Minibinder design against a Chryseobacterium DUF4369 protein

The target was a DUF4369 domain-containing protein from an unclassified Chryseobacterium.

Target sequence: MKKILLSSMLIVSCLAFGQKIKLKDDKVYVDDKECLSYKSKVSVRNSFFTLDGKPVFYIDVIIVDSKLGVDGSYEKVSFADSEEISTTRNEYSRKAIILQLIEMGVIENCKFNPDRIKDYVKRYNQNFEKSIVRHSY

Starting binder sequence: NEEKKAKKLLKKFKKELKKFLKEVEKNLPILQSDSKEAKKYRIAFQVLVVEYKEVMNESDDDNPPTVKDVKVLMKLLKEAIKAMEKVKKKAAQ

Predicted starting complex, target first:
Amino acid sequence: MKKILLSSMLIVSCLAFGQKIKLKDDKVYVDDKECLSYKSKVSVRNSFFTLDGKPVFYIDVIIVDSKLGVDGSYEKVSFADSEEISTTRNEYSRKAIILQLIEMGVIENCKFNPDRIKDYVKRYNQNFEKSIVRHSY
Amino acid sequence: NEEKKAKKLLKKFKKELKKFLKEVEKNLPILQSDSKEAKKYRIAFQVLVVEYKEVMNESDDDNPPTVKDVKVLMKLLKEAIKAMEKVKKKAAQ
């Protein structure tokens, strides 16, 4: 009986990672709850803030000129309280990156947890900026 | 309503985007050149691509693109067209 209840609690915990993210009217919503605010210059420069206005992280699309025009950009995630950065191929939406931050516990219950930043970077960083010259078209 | 307005504007954007992509194909050699104008064009084009992908990836049946979203796309398309015309003008010299 108690083993069955423990298994049910584990299933509920797994469902917490399927959260809905919406960016609308300069706010980030997590499961319809206002969680962060953001400012963007189109989608290439994005600054994210706590609801009381403290900067927490940034998502930038870095555009590198390519004559072929196919793969001339990469994504950079950086943080206000850390020198850690993640650079990846430009394949994730802002919504997907926010989900990754939640998954890794950098955002937990709409609170920013800088102690988890290194774990996020370790998991998702591709060091793509350093490799782009070797893979340029 | 706002949803109908956004849908009409998106249809207009896609129609203008199709016209633009035909001009890109027609002018591809000069758009791939080493000129300052061509480099600026390629950057403007990539900005348009990034924004389009974000708008479409953030949208679904329950959260369609807004009028604001499509107006940003229209602005970026106009900037890419303007950049292409500068490349064409330079190449004609």
């Amino acid at each position: 009986m108690k083993k069955i209840l423990l298994s049910s609690m584990l299933i509920v915990s797994c469902l917490a990672f399927g959260q809905k993210i919406k960016l609308k009217d300069d706010k980030v919503y997590v499961d319809d709850k206002e969680c962060l605010s953001y400012k963007s210059k189109v989608s290439v420069r994005n600054s994210f803030f706590t609801l009381d206005g403290k900067p927490v992280f940034y998502i930038d699309v870095i555009i590198v000129d390519s004559k072929l025009g196919v793969d001339g950009s990469y994504e950079k995630v950086s943080f206000a309280d850390s020198e850690e950065i993640s650079t990846t191929r430009n394949e994730y939406s802002r919504k997907a990156i926010i989900l990754q931050l939640i998954e890794m516990g950098v955002i937990e219950n709409c609170k920013f947890n800088p102690d988890r930043i290194k774990d996020y970077v370790k998991r998702y960083n591709q060091n793509f900026e350093k490799s782009i010259v070797r893979h340029s078209y | 309503n706002e949803e109908k307005k956004a849908k009409k504007l998106l249809k207009k954007f896609k129609k203008e985007l199709k016209k633009f992509l035909k001009e890109v194909e027609k002018n591809l050699p000069i758009l791939q050149s080493d000129s300052k104008e061509a480099k600026k064009y390629r950057i403007a084009f990539q900005v348009l691509v990034v924004e389009y992908k974000e708008v479409m990836n953030e949208s679904d049946d329950d959260n369609p693109p807004t009028v604001k979203d499509v107006k940003v796309l229209m602005k970026l398309l106009k900037e890419a067209i303007k950049a292409m015309e500068k490349v064409k003008k330079k190449a004609a010299q």

All structures and binding effects described here were predicted by computation, and none was measured in a laboratory.

The first mutant was Asn57Glu+Glu58Lys, in the binder's second helix. Asn57 had rested against the target's Ser93, and Glu58 had formed a salt bridge with its Arg94. For binding to the target, the pair was predicted to be detrimental, and the starting design remained the running best. The mutant could not be placed reliably on the target, although a lysine facing Arg94 would be expected to turn attraction into repulsion.

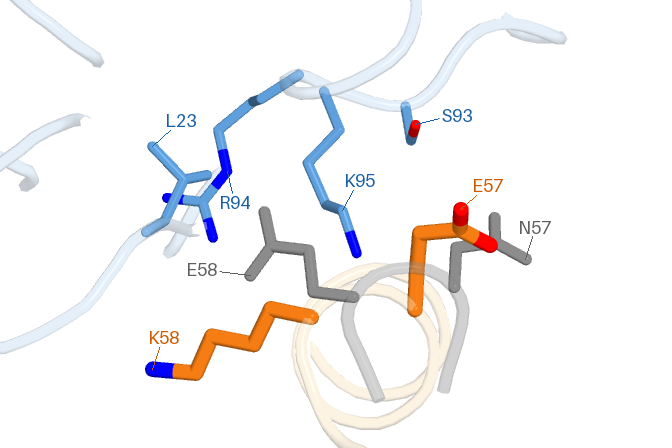
Asn57Glu+Glu58Lys near the target's Ser93, Arg94 and Lys95, with old side chains in gray, new ones in orange and target residues in blue. Dashes in these pictures mark polar contacts in a single prediction; some don't hold up in repeat predictions, and the text doesn't count them.

Arg42Ser+Glu51Trp changed two other residues of that helix. Arg42 had paired with the target's Asp65 and lain against its Lys67, while Glu51 had touched the target's Val42 and hydrogen-bonded to both the backbone and side chain of its Ser43. Judged against the running best, the mutant's predicted hold was far looser. No dependable arrangement emerged. Serine lacks the charge and reach of arginine, and tryptophan cannot accept hydrogen bonds as a carboxylate does, so either replacement could have been responsible.

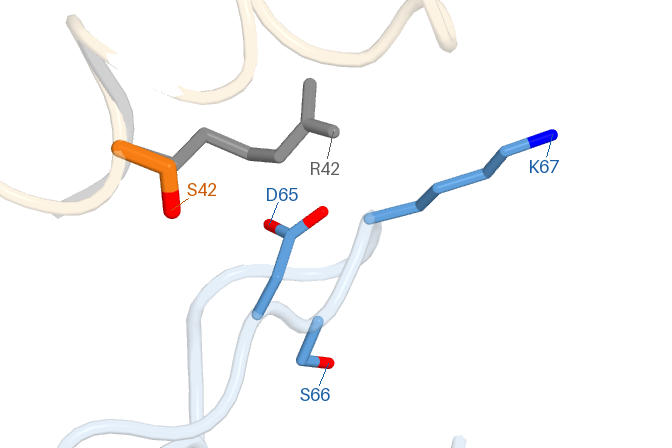
Arg42Ser, overlaid on the earlier design's pose, beside the target's Asp65, Ser66 and Lys67.

Glu54Gln+Glu58His replaced two binder glutamates that had both formed salt bridges with the target's Arg94. Glu54 had also contacted Ser43, Ser93 and the Arg94 backbone, and had sat near the like charge of the target's Glu75. Incorporating the pair was predicted to reduce affinity greatly. The binding geometry was left uncertain, but removing both acidic partners of Arg94 probably outweighed any relief of repulsion.

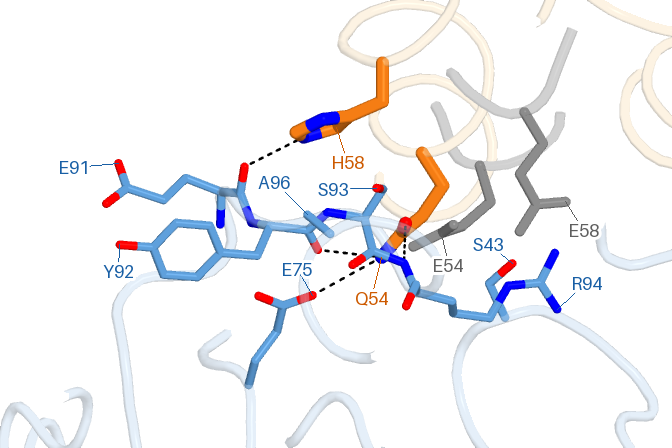
Glu54Gln+Glu58His with the target's Ser43, Glu75, Ser93 and Arg94.

In Val47Glu+Leu76Lys, the binder's Val47 had nestled against the target's Val44 and Ile63, and Leu76, in the third helix, against the target's Val42. With these replacements, the complex was predicted to form much less readily. The model settled on no clear position for the binder. Both charges would have faced nonpolar side chains, which offer little in return for the water a charged group gives up.

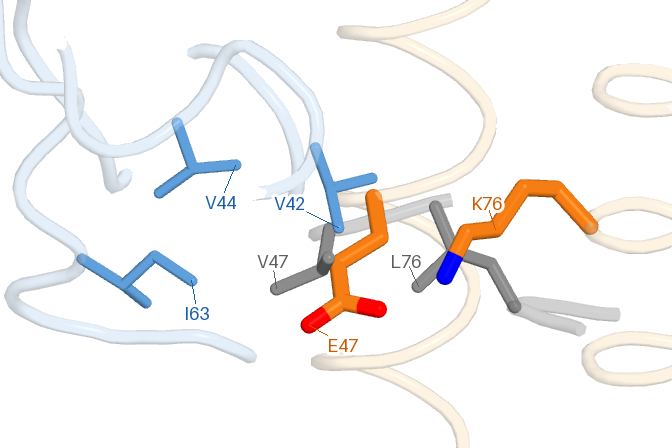
Val47Glu+Leu76Lys with the target's Val42, Val44 and Ile63.

Val47Thr+Glu51Ile altered the binder valine that met the target's Val44 and Ile63, along with the glutamate bonded to its Ser43. The predicted effect on binding was strongly detrimental, and the new contacts could not be determined. Threonine keeps valine's shape but brings a hydroxyl to a greasy patch, while isoleucine has no way to replace the glutamate's hydrogen bonds.

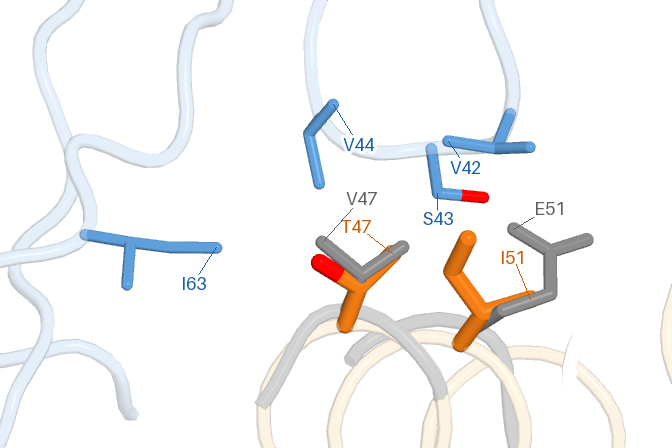
Val47Thr+Glu51Ile, superimposed on the earlier design's pose, with the target's Val42, Ser43, Val44 and Ile63.

Glu51Met+Lys53Arg again changed the binder's partner for the target's Val42 and Ser43, this time with a lysine that had only grazed the target's Asn90. The modelled hold was looser than that of the running best, which was still the starting design. No trustworthy pose was found. Since Lys53Arg preserved the charge at a marginal contact, the loss of the Glu51 hydrogen bonds seemed the likelier cause.

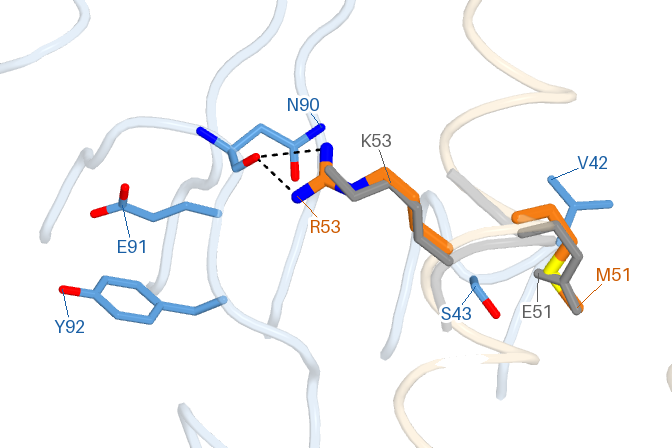
Glu51Met+Lys53Arg with the target's Val42, Ser43, Asn90 and Tyr92.

Ile43Tyr+Gln46Lys replaced two second-helix residues that had both leaned on the target's Ile63, with Gln46 also hydrogen-bonding to the backbone of its Gly69. Incorporating them was predicted to boost affinity, and this mutant became the running best. Both new side chains kept contact with Ile63. Lys46 traded the Gly69 bond for a salt bridge with the target's Asp71, and the binder's Asn57 gained a hydrogen bond to Ser93. Lysine may have suited the site because its hydrocarbon stem can cover a nonpolar residue while its tip reaches polar groups, though tyrosine's broad ring could also have contributed.

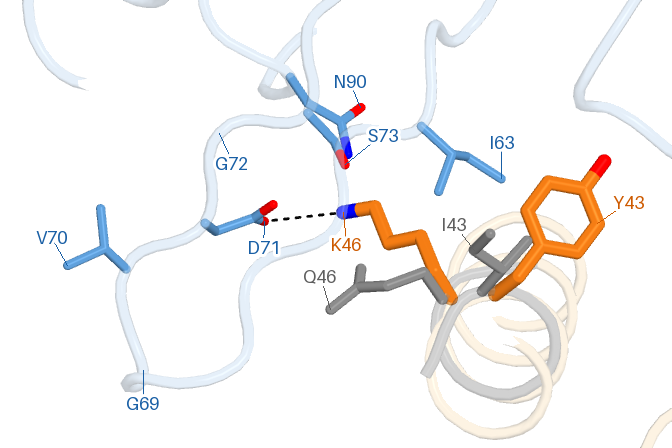
Ile43Tyr+Gln46Lys with the target's Ile63, Gly69, Val70 and Asp71.

Arg42Glu+Tyr43Ile was made on that new background, where the binder's Arg42 had engaged the target's Asp65 and Lys67, and Tyr43 its Ile63. The complex was predicted to form far less readily, and its geometry was unresolved. A glutamate facing Asp65 was the more obvious liability, but the simultaneous return to isoleucine meant that neither effect could be isolated.

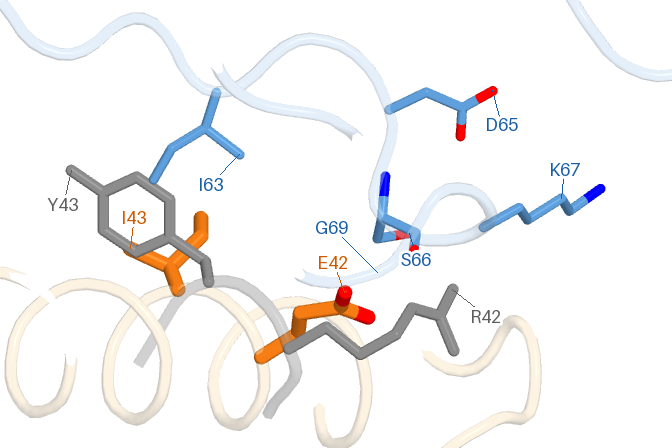
Arg42Glu+Tyr43Ile with the target's Ile63, Asp65 and Lys67.

In Glu51Ile+Leu76Ile, the binder's Glu51 had been hydrogen-bonded to the target's Ser43, and Leu76 had touched its Val42. For binding, the pair was predicted to be highly detrimental. The binder had no well-defined placement. Position 76 stayed hydrophobic, so suspicion fell again on the missing Ser43 bonds, although isoleucine's different branching might also have fitted poorly.

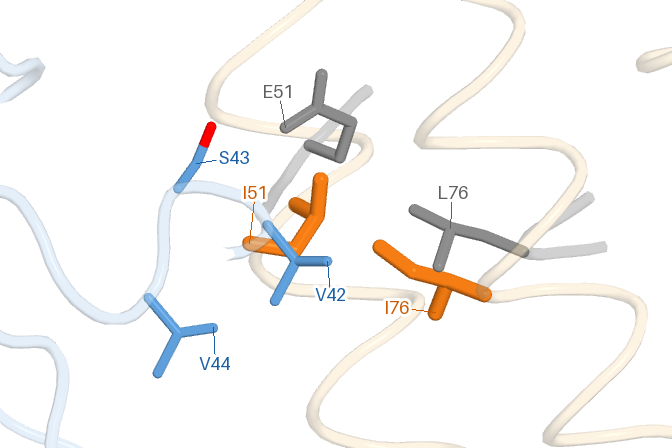
Glu51Ile+Leu76Ile with the target's Val42, Ser43 and Val44.

Glu54Met+Asp60Glu combined a helix position with one in the following loop. Glu54 had contacted the target's Ser43 and Ser93 and held its Arg94 through a salt bridge and a backbone hydrogen bond, whereas Asp60 had no lasting contact. Judged against the running best, the predicted hold was firmer, and both replacements were carried forward. Met54 lay against the target's Ser43 and Tyr92, and Glu60 formed a salt bridge with its Lys95. The binder's Val50 and Lys53 also came to rest on Tyr92, while its Glu51 added packing against Ser43. Val50 left Ser43, and Asn57 lost its hydrogen bonds to Ser93 and Lys95. Nonpolar packing around Tyr92 and the longer reach of Glu60 plausibly made up for the losses, especially as Glu58 still paired with Arg94.

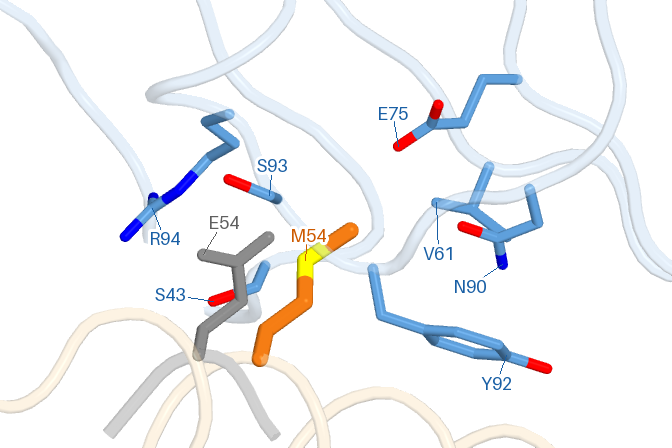
Glu54Met with the target's Ser43, Glu75, Tyr92, Ser93 and Arg94.

Glu51Val+Glu58Ala came next. The binder's Glu51 had engaged the target's Val42 and Ser43. Glu58 had by then been lying against Arg94 and Lys95, with hydrogen bonds to both and the salt bridge to Arg94. Incorporating the pair was predicted to reduce affinity sharply. No credible pose resulted, presumably because two small nonpolar side chains could not stand in for these polar anchors.

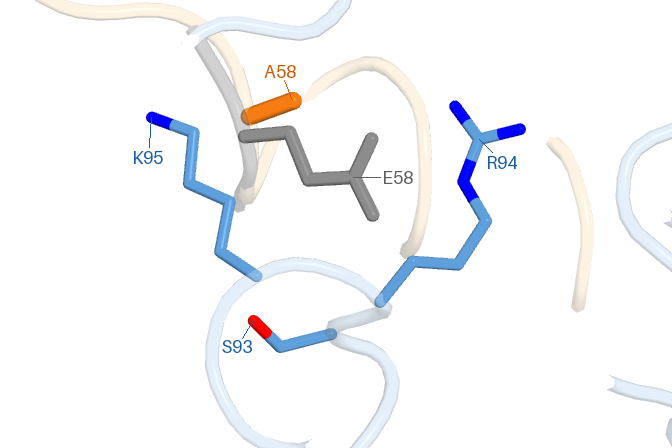
Glu58Ala, overlaid on the earlier design's pose, with the target's Ser93, Arg94 and Lys95.

Glu51Asn+Glu58Gln put amides in place of the same binder glutamates, the partners of the target's Ser43 and of its Arg94 and Lys95. The modelled complex formed much less readily, and the contacts remained unknown. Polarity alone appeared insufficient at one or both sites: asparagine is shorter than glutamate, and glutamine matches its length but cannot form a salt bridge.

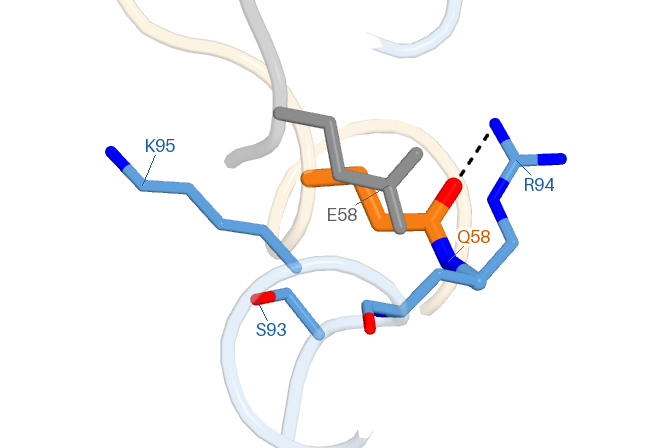
Glu58Gln with the target's Ser93, Arg94 and Lys95.

In Val50Ser+Val72Tyr, the binder's Val50 had sat among the target's Val44, Val61 and Tyr92, while Val72, in the third helix, had only brushed its Lys41. The predicted effect on binding was severely detrimental. The mutant could not be positioned with any certainty. Serine would probably have left the hydrophobic cluster underfilled, and the bulky tyrosine may have added crowding.

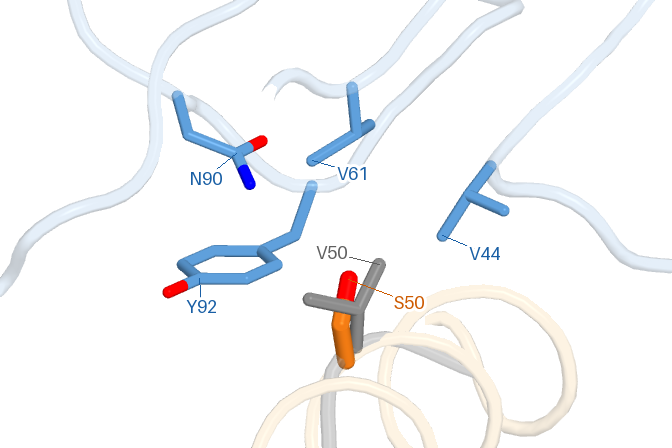
Val50Ser, superimposed on the earlier design's pose, with the target's Val44, Val61 and Tyr92.

Glu58Lys+Glu60Tyr replaced the binder residues that had formed salt bridges with the target's Arg94 and Lys95, respectively. Against the running best, the predicted hold was much looser. The model gave no reliable view of the interface, but this basic patch would have lost two acidic partners and gained a positive neighbour.

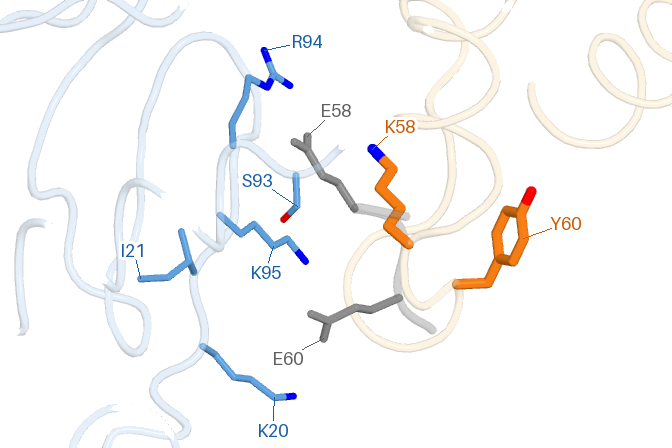
Glu58Lys+Glu60Tyr, overlaid on the earlier design's pose, with the target's Lys20, Arg94 and Lys95.

In Arg42Trp+Met54Arg, the binder's Arg42 had met the target's Asp65 and Lys67, and Met54 its Ser43 and Tyr92. Incorporating these replacements was predicted to lower affinity greatly, and no convincing arrangement was obtained. Tryptophan could not have kept the Asp65 salt bridge, and Arg54 would likely have brought a positive charge close to the target's Arg94.

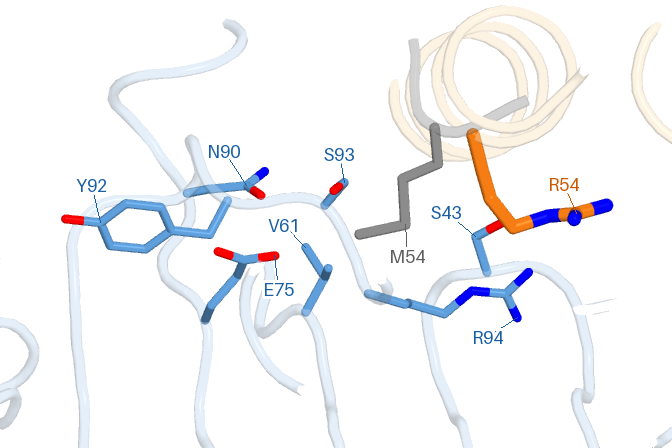
Met54Arg with the target's Ser43, Glu75, Tyr92 and Arg94.

Gln32Glu+Lys75Glu changed the binder's first and third helices. Gln32 had hydrogen-bonded to the backbone of the target's Lys67, and Lys75 had made no persistent contact. With this pair, the complex was predicted to form more readily, and the mutant became the running best. Glu32 lay against the target's Lys67 and Leu68 and bonded to the Leu68 backbone. The binder's Tyr41, Arg42 and Phe45 also gathered around Leu68, while Lys67 lost its salt bridge with the binder's Asp34 and its contact with Arg42. Burial of Leu68 was a plausible source of the gain. The binder's Glu75 stayed clear of the target, so contacts did not explain any part it played.

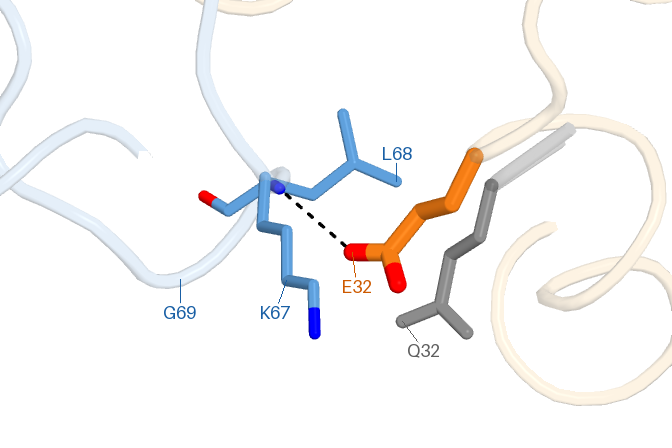
Gln32Glu with the target's Lys67, Leu68 and Gly69.

This mutant was the best design overall. It carried Gln32Glu+Ile43Tyr+Gln46Lys+Glu54Met+Asp60Glu+Lys75Glu, had a confidently modelled interface, and was predicted to bind far better than the starting design.

Final binder sequence: NEEKKAKKLLKKFKKELKKFLKEVEKNLPILESDSKEAKKYRYAFKVLVVEYKMVMNESEDDNPPTVKDVKVLMELLKEAIKAMEKVKKKAAQ

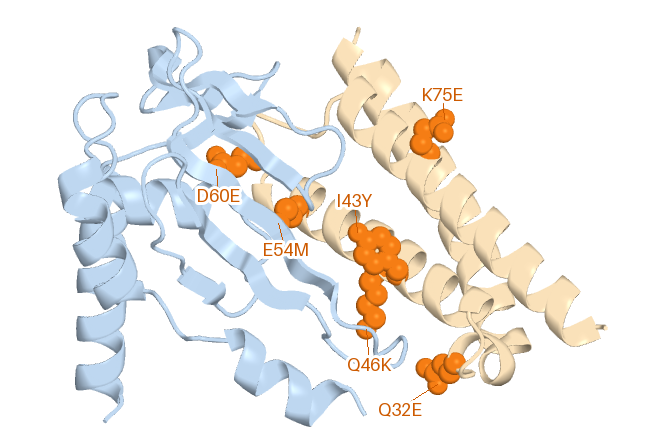
The whole final complex, with the target in pale blue, the binder in pale orange and the side chains that differ from the start as orange spheres.

Because every mutant had two replacements, the preferences of single positions remained inferences. The predictions favored nonpolar binder residues at the centre: Val47 and Val50 on the target's Val44, Val50 also on Val61 and Tyr92, Met54 on Tyr92, and Leu76 on Val42. Tyr43 and the long side chain of Lys46 covered the target's Ile63, and in the final model Lys46 hydrogen-bonded to Ser66 and the backbones of Lys67 and Val70 instead of pairing with Asp71. The target's Leu68 was enclosed by the binder's Leu28, Leu31, Glu32, Tyr41, Arg42 and Phase-two helix neighbour Phe45.

Around these contacts, the predictions favored Arg42 opposite the target's Asp65, Glu51 opposite Ser43, and Glu58 and Glu60 opposite Arg94 and Lys95. Every mutant that replaced the binder's Arg42, Glu51 or Glu58 was predicted to bind less well. The changes to avoid, by these predictions, were removing or reversing those charges, bringing positive residues toward the target's Arg94 and Lys95, and placing polar or charged side chains at binder positions 47, 50 and 76.